# Mutating a nanobody against an Arm DNA-binding domain

The starting design is a nanobody modelled against an Arm DNA-binding domain-containing protein from Dysgonomonadaceae.

Target: MKSTYRVLFYIRKTRPNKDGLVTIAIRITIDGESIEFNPKLFVNPLIWNPIGRAEGRTKEAKEINDALDKIRSDLKNHYQEIYERDGFVTPEKLRDAYLGLDIQKLPYC

Starting nanobody: QVQLVESGGGLVQAGGSLRLSCAASGRTSIIDAMGWFRQAPGKERDIVAAIWIYKPGIYYADSVKGRFTISRDNAKNTVYLQMNSLKPEDTAVYYCNANWQDDRTLRPYHSWGQGTQVTVSS

Structure prediction before any mutation:
């Protein structure tokens, strides 16, 4: 069964913090259904580009982009695990798995 | 849809001051933030300062904090960069940038000015 899967990083038009930075948000779209959540990342809007990355070679830009790359990788791993387990994936299941909110699926320690 | 024209660059001795201006025209009501970047010869373009147009919020790069002040005059659709205590390493072409985000697609957009040269002699 083929499913569509897309992750979008974007900035929110929220109140900037005292340093003029804005929150990056994540939109997950699976088979036309979407959910959004906050990875607790901040960026200067003037360096945010249309492909969903921070521009420049500053340490700040590199750290943001490295964090976004890890999120993208982690989300894909959870997507594959849920698909193998359930045969389909919803945005809510993927978000909950990524955030560790799916207690019924977490191993006990 | 948004045009930017910079002015106020020039030659100044170290320790001196300059004020840059960036006048926006066109669909200026959509602009979320404006700011300044600079590019020295052989270097990448780096952010210097940014200001939100309709919300509070100002950003400064560490290298200019305390020496540069960004401000806006919304009646004139103009953003200013007051540059004090200038150093030779501040020598660059300074570019104005305006940023907005499409509400429906969430896509970010930018408009750039043509740049103004700032040269700080020792």
């Amino acid at each position: 069964m083929k499913s569509t899967y897309r992750v979008l990083f974007y900035i929110r038009k929220t109140r900037p913090n005292k340093d003029g930075l804005v929150t990056i948000a994540i939109r997950i779209t699976i088979d036309g259904e979407s959910i959004e959540f906050n990875p607790k990342l901040f960026v200067n809007p003037l360096i945010w580009n249309p492909i969903g990355r921070a521009e420049g070679r500053t340490k700040e830009a590199k750290e943001i982009n490295d964090a976004l790359d890890k999120i993208r990788s982690d989300l894909k791993n959870h997507y594959q695990e849920i698909y193998e387990r359930d045969g389909f994936v919803t945005p809510e299941k993927l978000r909950d798995a990524y955030l560790g909110l799916d207690i019924q699926k977490l191993p006990y320690c | 849809q948004v045009q930017l024209v910079e002015s106020g660059g020039g030659l100044v001795q170290a320790g001196g001051s300059l004020r840059l201006s960036c006048a926006a025209s066109g669909r200026t009501s959509i602009i979320d933030a404006m700011g300044w970047f600079r590019q020295a010869p052989g270097k990448e373009r780096d952010i210097v300062a940014a200001i939100w147009i309709y919300k509070p919020g100002i950003y400064y790069a560490d290298s200019v904090k305390g020496r540069f002040t960004i401000s806006r005059d919304n009646a004139k659709n103009t953003v200013y960069l007051q540059m004090n205590s200038l150093k030779p390493e501040d020598t660059a072409v300074y570019y104005c940038n305006a940023n907005w985000q499409d509400d429906r697609t969430l896509r970010p957009y930018h408009s750039w000015g043509q740049g103004t040269q700032v040269t700080v002699s020792s």

The nanobody's framework and CDR3 cover a short target helix, Pro45 to Ile47, while its three CDRs meet the loop from Ile11 to Gly20. Numbering is sequential along each chain, not an antibody scheme. All structures and binding effects here are predictions from computed models, not measurements. Each mutant is made from the baseline, the best design so far, and compared with it.

## Aspartate 32 to asparagine, alanine 33 to aspartate

In CDR1, Asp32 rests against target Lys13, and Ala33 grazes target Pro45 and Leu46. What happens when the negative charge moves along by one residue?

Prediction: The mutant scores below the baseline and has no reliable pose. Removing charge beside lysine or adding it beside nonpolar residues could be responsible.

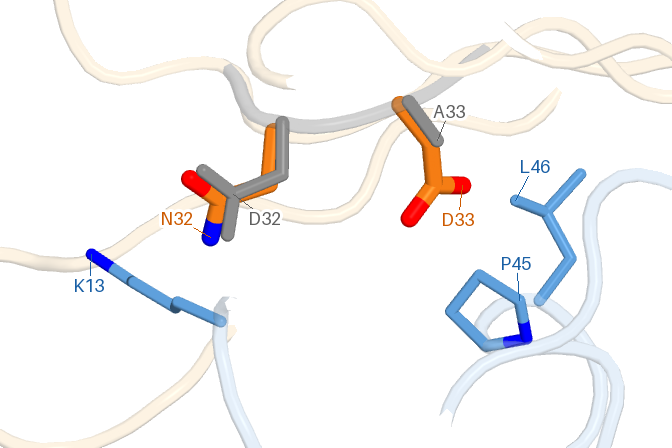
Aspartate 32 to asparagine and alanine 33 to aspartate near target Lys13, Pro45 and Leu46, with old side chains gray, new ones orange and target residues blue. The close-ups each come from a single predicted structure, whose polar contacts are dashed; only those that persist from model to model count as bonds in the text.

## Methionine 34 to valine, alanine 50 to methionine

Met34 in CDR1 brushes target Leu46, and Ala50 in CDR2 sits against it. How does this redistribution of bulk fare?

Prediction: It scores below the baseline, with its placement uncertain. Methionine may crowd Leu46, or valine may disturb the nanobody's core.

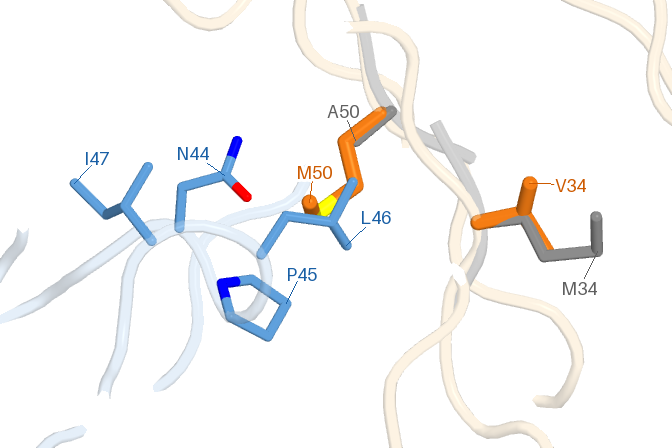
Methionine 34 to valine and alanine 50 to methionine near target Asn44 to Ile47.

## Alanine 33 to valine, tyrosine 59 to asparagine

Ala33 lies just within reach of target Pro45 and Leu46, while Tyr59 in CDR2 leans on target Asn44. What follows from enlarging one and shrinking the other?

Prediction: The pair scores far above the baseline and replaces it. Val33 packs against Pro45 and Leu46, and Asn59 hydrogen-bonds to the target's Asp19 backbone. Binder Asn99 trades its bond to the Pro45 backbone for one to Lys13, while binder Ile47 and Asn97 lose some packing. Either mutation could explain the gain.

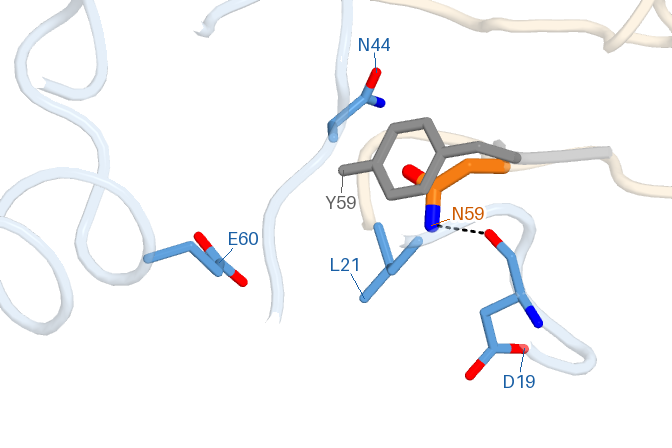
Tyrosine 59 to asparagine near target Asp19, Leu21 and Asn44.

## Asparagine 99 to glutamate

Asn99 in CDR3 hydrogen-bonds to target Lys13 and touches Pro45. Does an acid suit this spot?

Prediction: Glutamate scores far below the baseline and yields no dependable pose. Despite the nearby lysine, burying a charge beside Pro45 is probably costly.

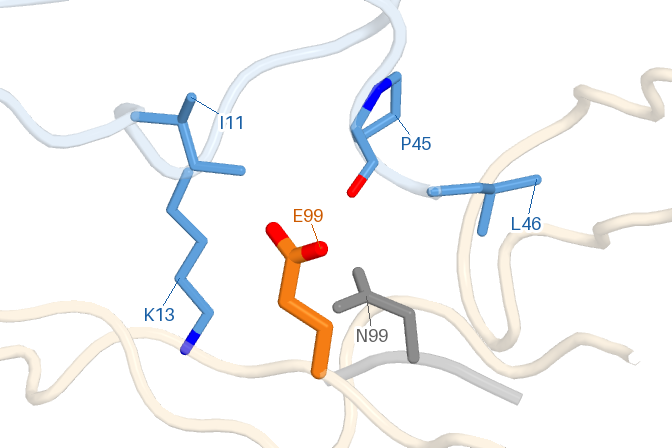
Asparagine 99 to glutamate near target Ile11, Lys13, Pro45 and Leu46.

## Proline 108 to glycine

Pro108 in CDR3 lies against target Trp48, Asn49 and Pro50. What does glycine do here?

Prediction: The mutant scores far below the baseline, without a settled pose. Proline's ring likely provides both packing surface and loop stiffness.

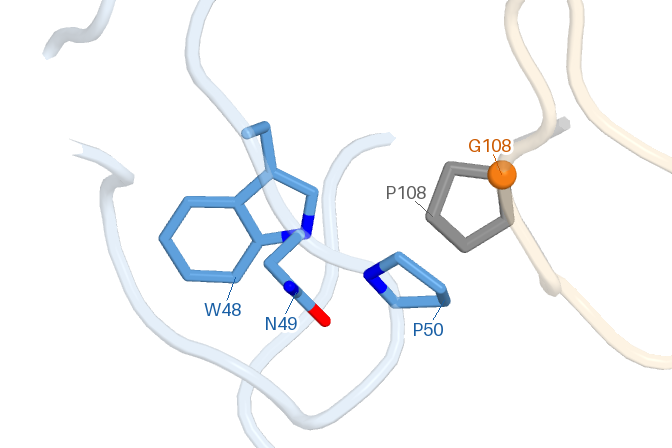
Proline 108 to glycine beside target Trp48, Asn49 and Pro50.

## Lysine 55 to glycine

Lys55 in CDR2 hydrogen-bonds to the backbone of target Lys13 and Thr14 and lies along Pro16. What is the effect of removing its side chain?

Prediction: Glycine scores far below the baseline, and no convincing complex emerges. Lost cover over Pro16 or a looser CDR2 may be the cause.

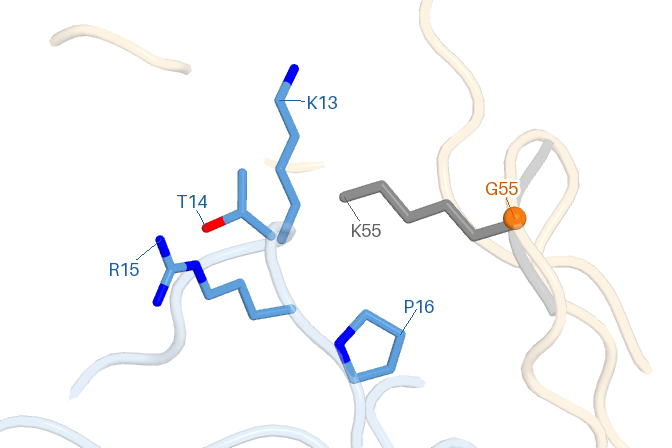
Lysine 55 to glycine beside target Lys13 to Pro16.

## Asparagine 99 to phenylalanine

Asn99 still bonds to target Lys13 and touches Pro45. How does an aromatic ring compare?

Prediction: Phenylalanine scores above the baseline and is carried forward. It packs between target Ile11 and Pro45, apparently filling a nonpolar space. Lys13 gains a hydrogen bond to the binder's Gln101 backbone and a salt bridge with its Asp103.

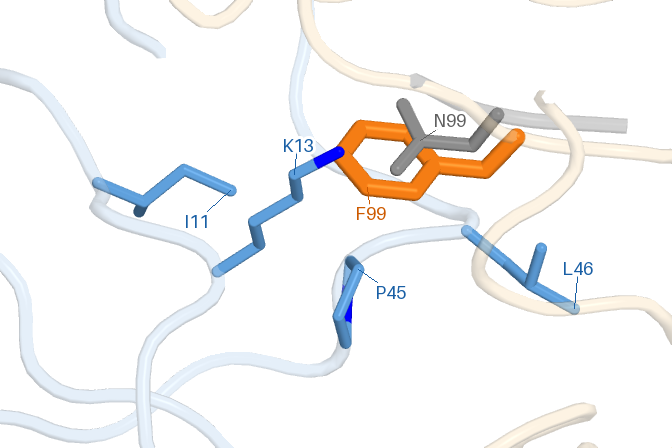
Asparagine 99 to phenylalanine near target Ile11, Lys13, Pro45 and Leu46.

## Valine 33 to arginine, leucine 106 to glutamate

Val33 contacts target Pro45 and Leu46, and Leu106 in CDR3 contacts target Tyr10. How do charged replacements fare?

Prediction: Together they score far below the baseline, leaving the pose in doubt. Arginine seems ill suited to the nonpolar helix surface, but neither mutation is tested alone.

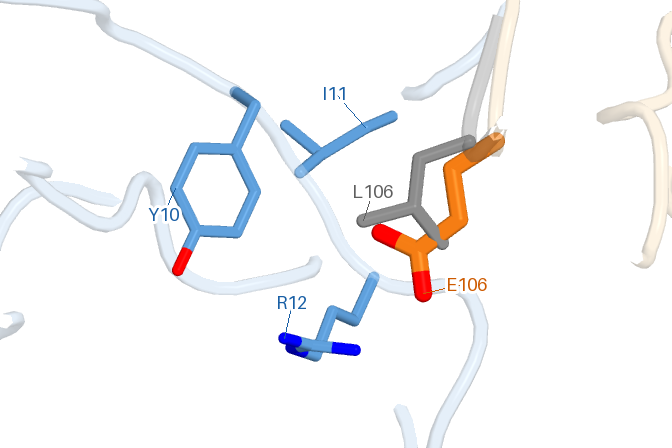
Leucine 106 to glutamate near target Tyr10, Ile11 and Arg12.

## Glycine 35 to valine, tryptophan 52 to serine

Gly35 in CDR1 skims target Leu46. Trp52 in CDR2 contacts target Lys13, Pro16, Gly20, Val22 and Pro45, and hydrogen-bonds to the Gly20 backbone. What comes of changing both?

Prediction: This mutant scores far below the baseline and docks differently, with Val35 on target Tyr83 and Ser52 hydrogen-bonded to target Glu84. Losing the broad ring, crowding Leu46, or both may disfavor the original site.

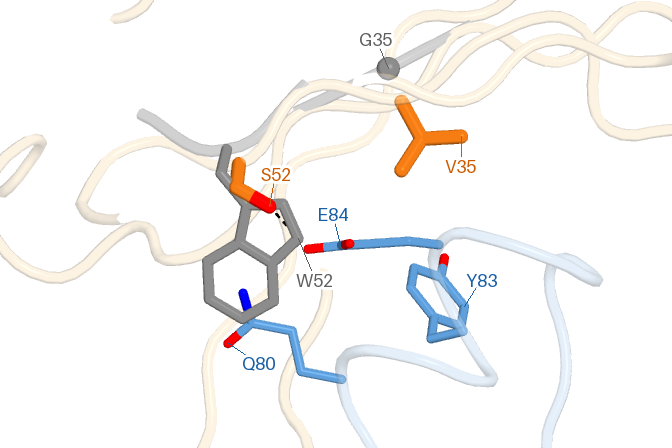
Glycine 35 to valine and tryptophan 52 to serine near target Gln80, Tyr83 and Glu84, with the old binder laid onto the mutant's pose.

## Glycine 35 to isoleucine

Gly35 makes only slight contact with target Leu46. What does a hydrophobic side chain do on its own?

Prediction: Isoleucine scores far below the baseline and cannot be placed reliably. Leu46 may need the space that glycine leaves open.

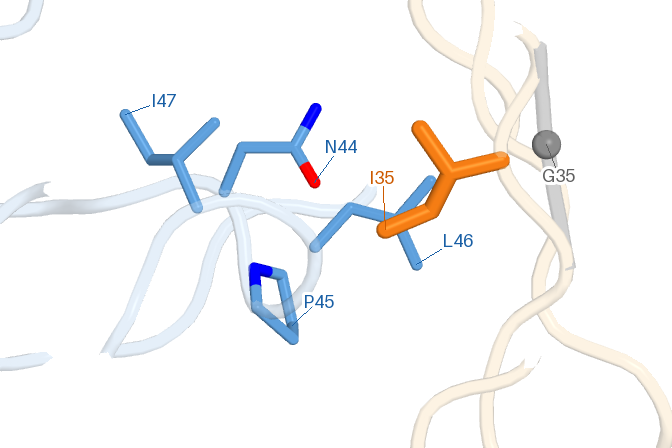
Glycine 35 to isoleucine near target Asn44 to Ile47.

## Glutamine 101 to asparagine, proline 108 to glutamate

Gln101 in CDR3 hydrogen-bonds to the target's Ile11 backbone and both touches and bonds to Lys13. Pro108 covers target Trp48 to Pro50. How do a shorter amide and an acid perform?

Prediction: They score far below the baseline, with no trustworthy pose. Losing proline could suffice, as with glycine earlier, so asparagine's effect remains unknown.

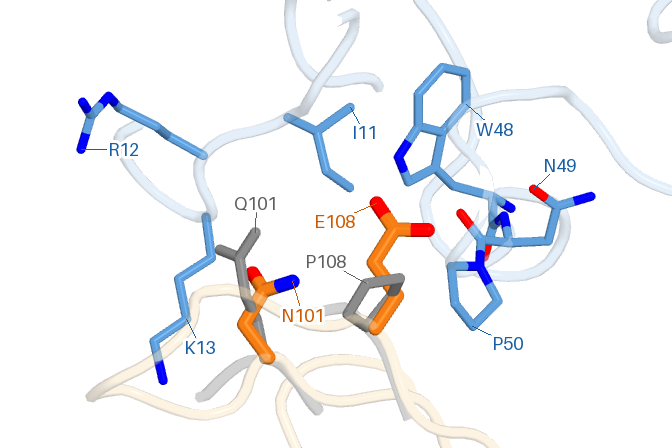
Glutamine 101 to asparagine and proline 108 to glutamate near target Ile11 to Lys13 and Trp48 to Pro50.

## Aspartate 32 to tyrosine, aspartate 103 to tryptophan

Both binder aspartates now form salt bridges with target Lys13. How do aromatic partners for the lysine compare?

Prediction: The aromatic pair scores far below the baseline, and its docking is unresolved. Rings can stack against lysine, but here they probably cannot replace the charge pairing.

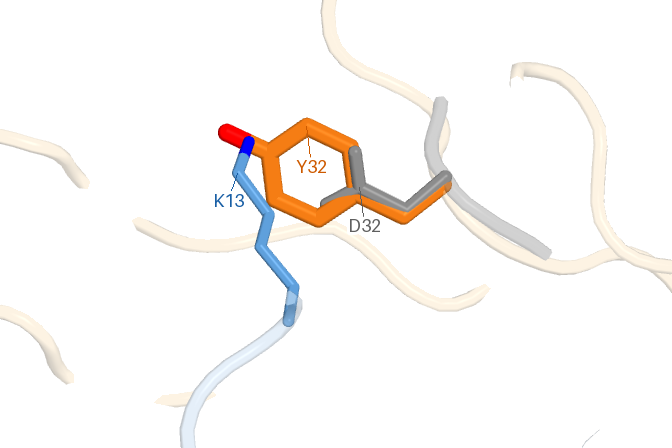
Aspartate 32 to tyrosine beside target Lys13.

## Glycine 35 to alanine, asparagine 59 to proline

Gly35 borders target Leu46, and Asn59 bonds to the target's Asp19 backbone. What do an added methyl group and a proline do?

Prediction: The combination scores far below the baseline and lacks a credible pose. Proline cannot donate that hydrogen bond and may distort the strand, while even alanine might crowd Leu46.

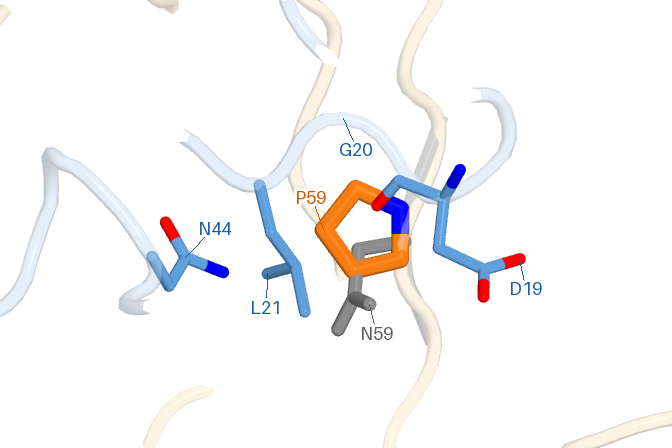
Asparagine 59 to proline near target Asp19, Gly20, Leu21 and Asn44.

## Phenylalanine 99 to isoleucine

Phe99 sits between target Ile11 and Pro45. Are the two hydrophobic side chains interchangeable?

Prediction: Isoleucine scores far below the baseline, with no clear pose. Shape seems to matter: phenylalanine and the earlier asparagine both end in flat groups, whereas isoleucine branches next to the backbone.

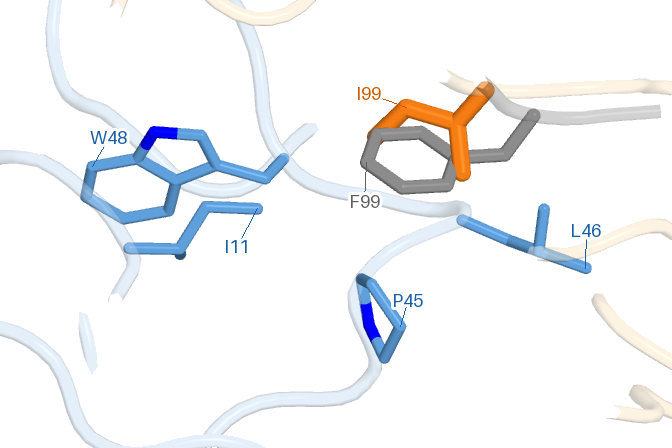
Phenylalanine 99 to isoleucine near target Ile11, Pro45, Leu46 and Trp48.

## Leucine 106 to asparagine

Leu106 rests on target Tyr10. What does a polar residue of similar size change?

Prediction: The mutant scores about level with the baseline, which stays. Asn106 also rests on Tyr10, suggesting that this contact need not be hydrophobic.

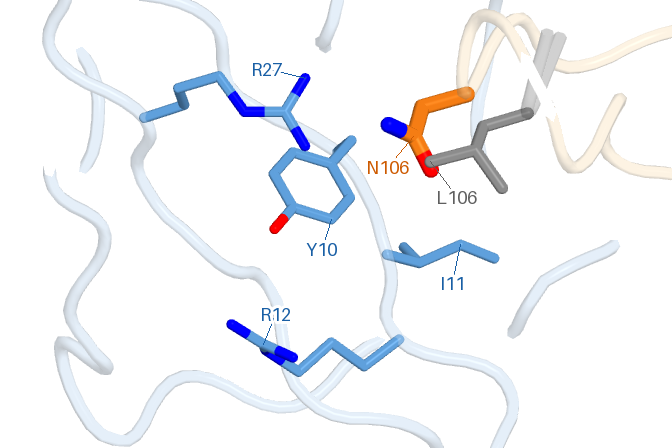
Leucine 106 to asparagine near target Tyr10, Ile11, Arg12 and Arg27.

## Aspartate 32 to glycine

Asp32 packs against target Lys13 and pairs with its charge. What happens when only this aspartate goes?

Prediction: Glycine scores far below the baseline. It keeps no consistent target contact, although binder Asn59 gains a hydrogen bond to target Asn44. The lost salt bridge is a likely cause, consistent with the earlier mutants lacking Asp32.

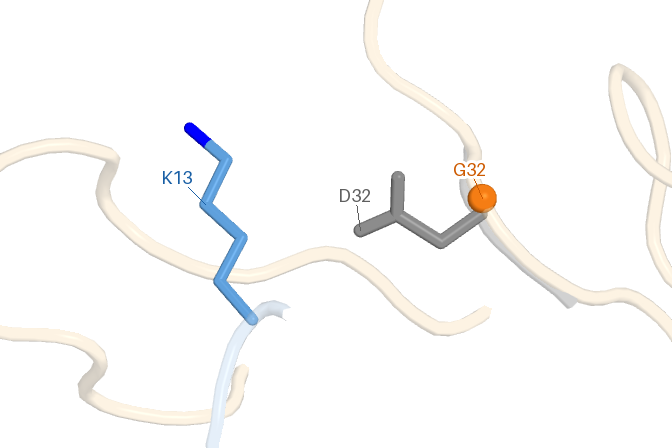
Aspartate 32 to glycine beside target Lys13.

## Lysine 55 to leucine

Lys55 bonds to the target's Lys13 backbone and lies along Pro16. How does a purely nonpolar side chain fare?

Prediction: Leucine scores roughly even with the baseline and is not kept. It loses the hydrogen bond but still covers Pro16, while binder Phe99 and Leu106 add contacts with target Trp48 and Leu8, respectively. Set beside glycine, this suggests that bulk matters more than charge here.

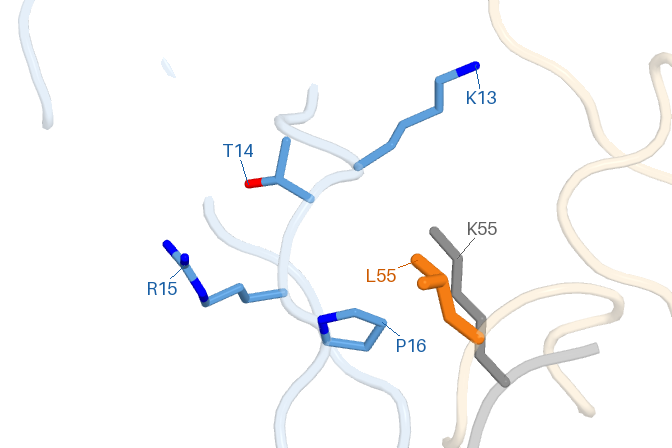
Lysine 55 to leucine beside target Lys13 to Pro16.

## What this target wants

The best design combines alanine 33 to valine, tyrosine 59 to asparagine and asparagine 99 to phenylalanine. It scores far above the start, with a confidently predicted interface.

Final nanobody: QVQLVESGGGLVQAGGSLRLSCAASGRTSIIDVMGWFRQAPGKERDIVAAIWIYKPGINYADSVKGRFTISRDNAKNTVYLQMNSLKPEDTAVYYCNAFWQDDRTLRPYHSWGQGTQVTVSS

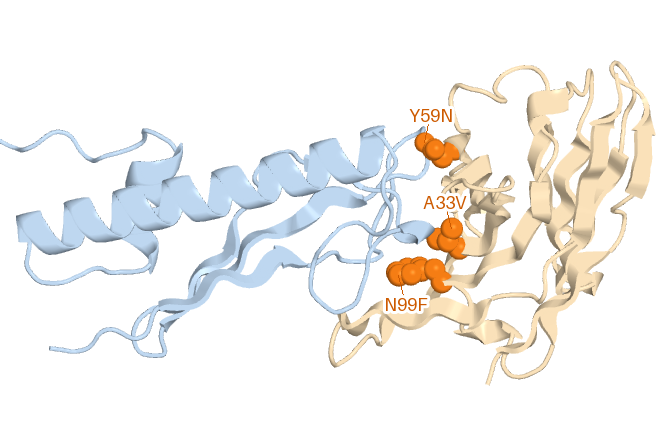
The final complex, with the target pale blue, the binder pale orange and side chains that differ from the start as orange spheres.

The predictions favor close nonpolar packing around the target's short helix. Binder Val33, Phe37, Ile47 and Ala50 surround Leu46, with Gly35 apparently leaving it room. The flat ring of Phe99 spans target Ile11 and Pro45, and the rigid Pro108 covers Trp48 to Pro50.

On the target's loop, they favor acids near Lys13, especially binder Asp32, and a substantial side chain at 55 over Pro16. Binder Trp52 packs broadly here and, like Asn59 and Gln101, hydrogen-bonds to target backbone, though none of these is mutated alone. Binder Glu44 with target Arg57, and His110 with Trp48, persist untested. Position 106 accepts leucine or asparagine.

The clearest changes to avoid for predicted binding are glycine at 32, 55 or 108, bulk at 35, and glutamate or isoleucine at 99.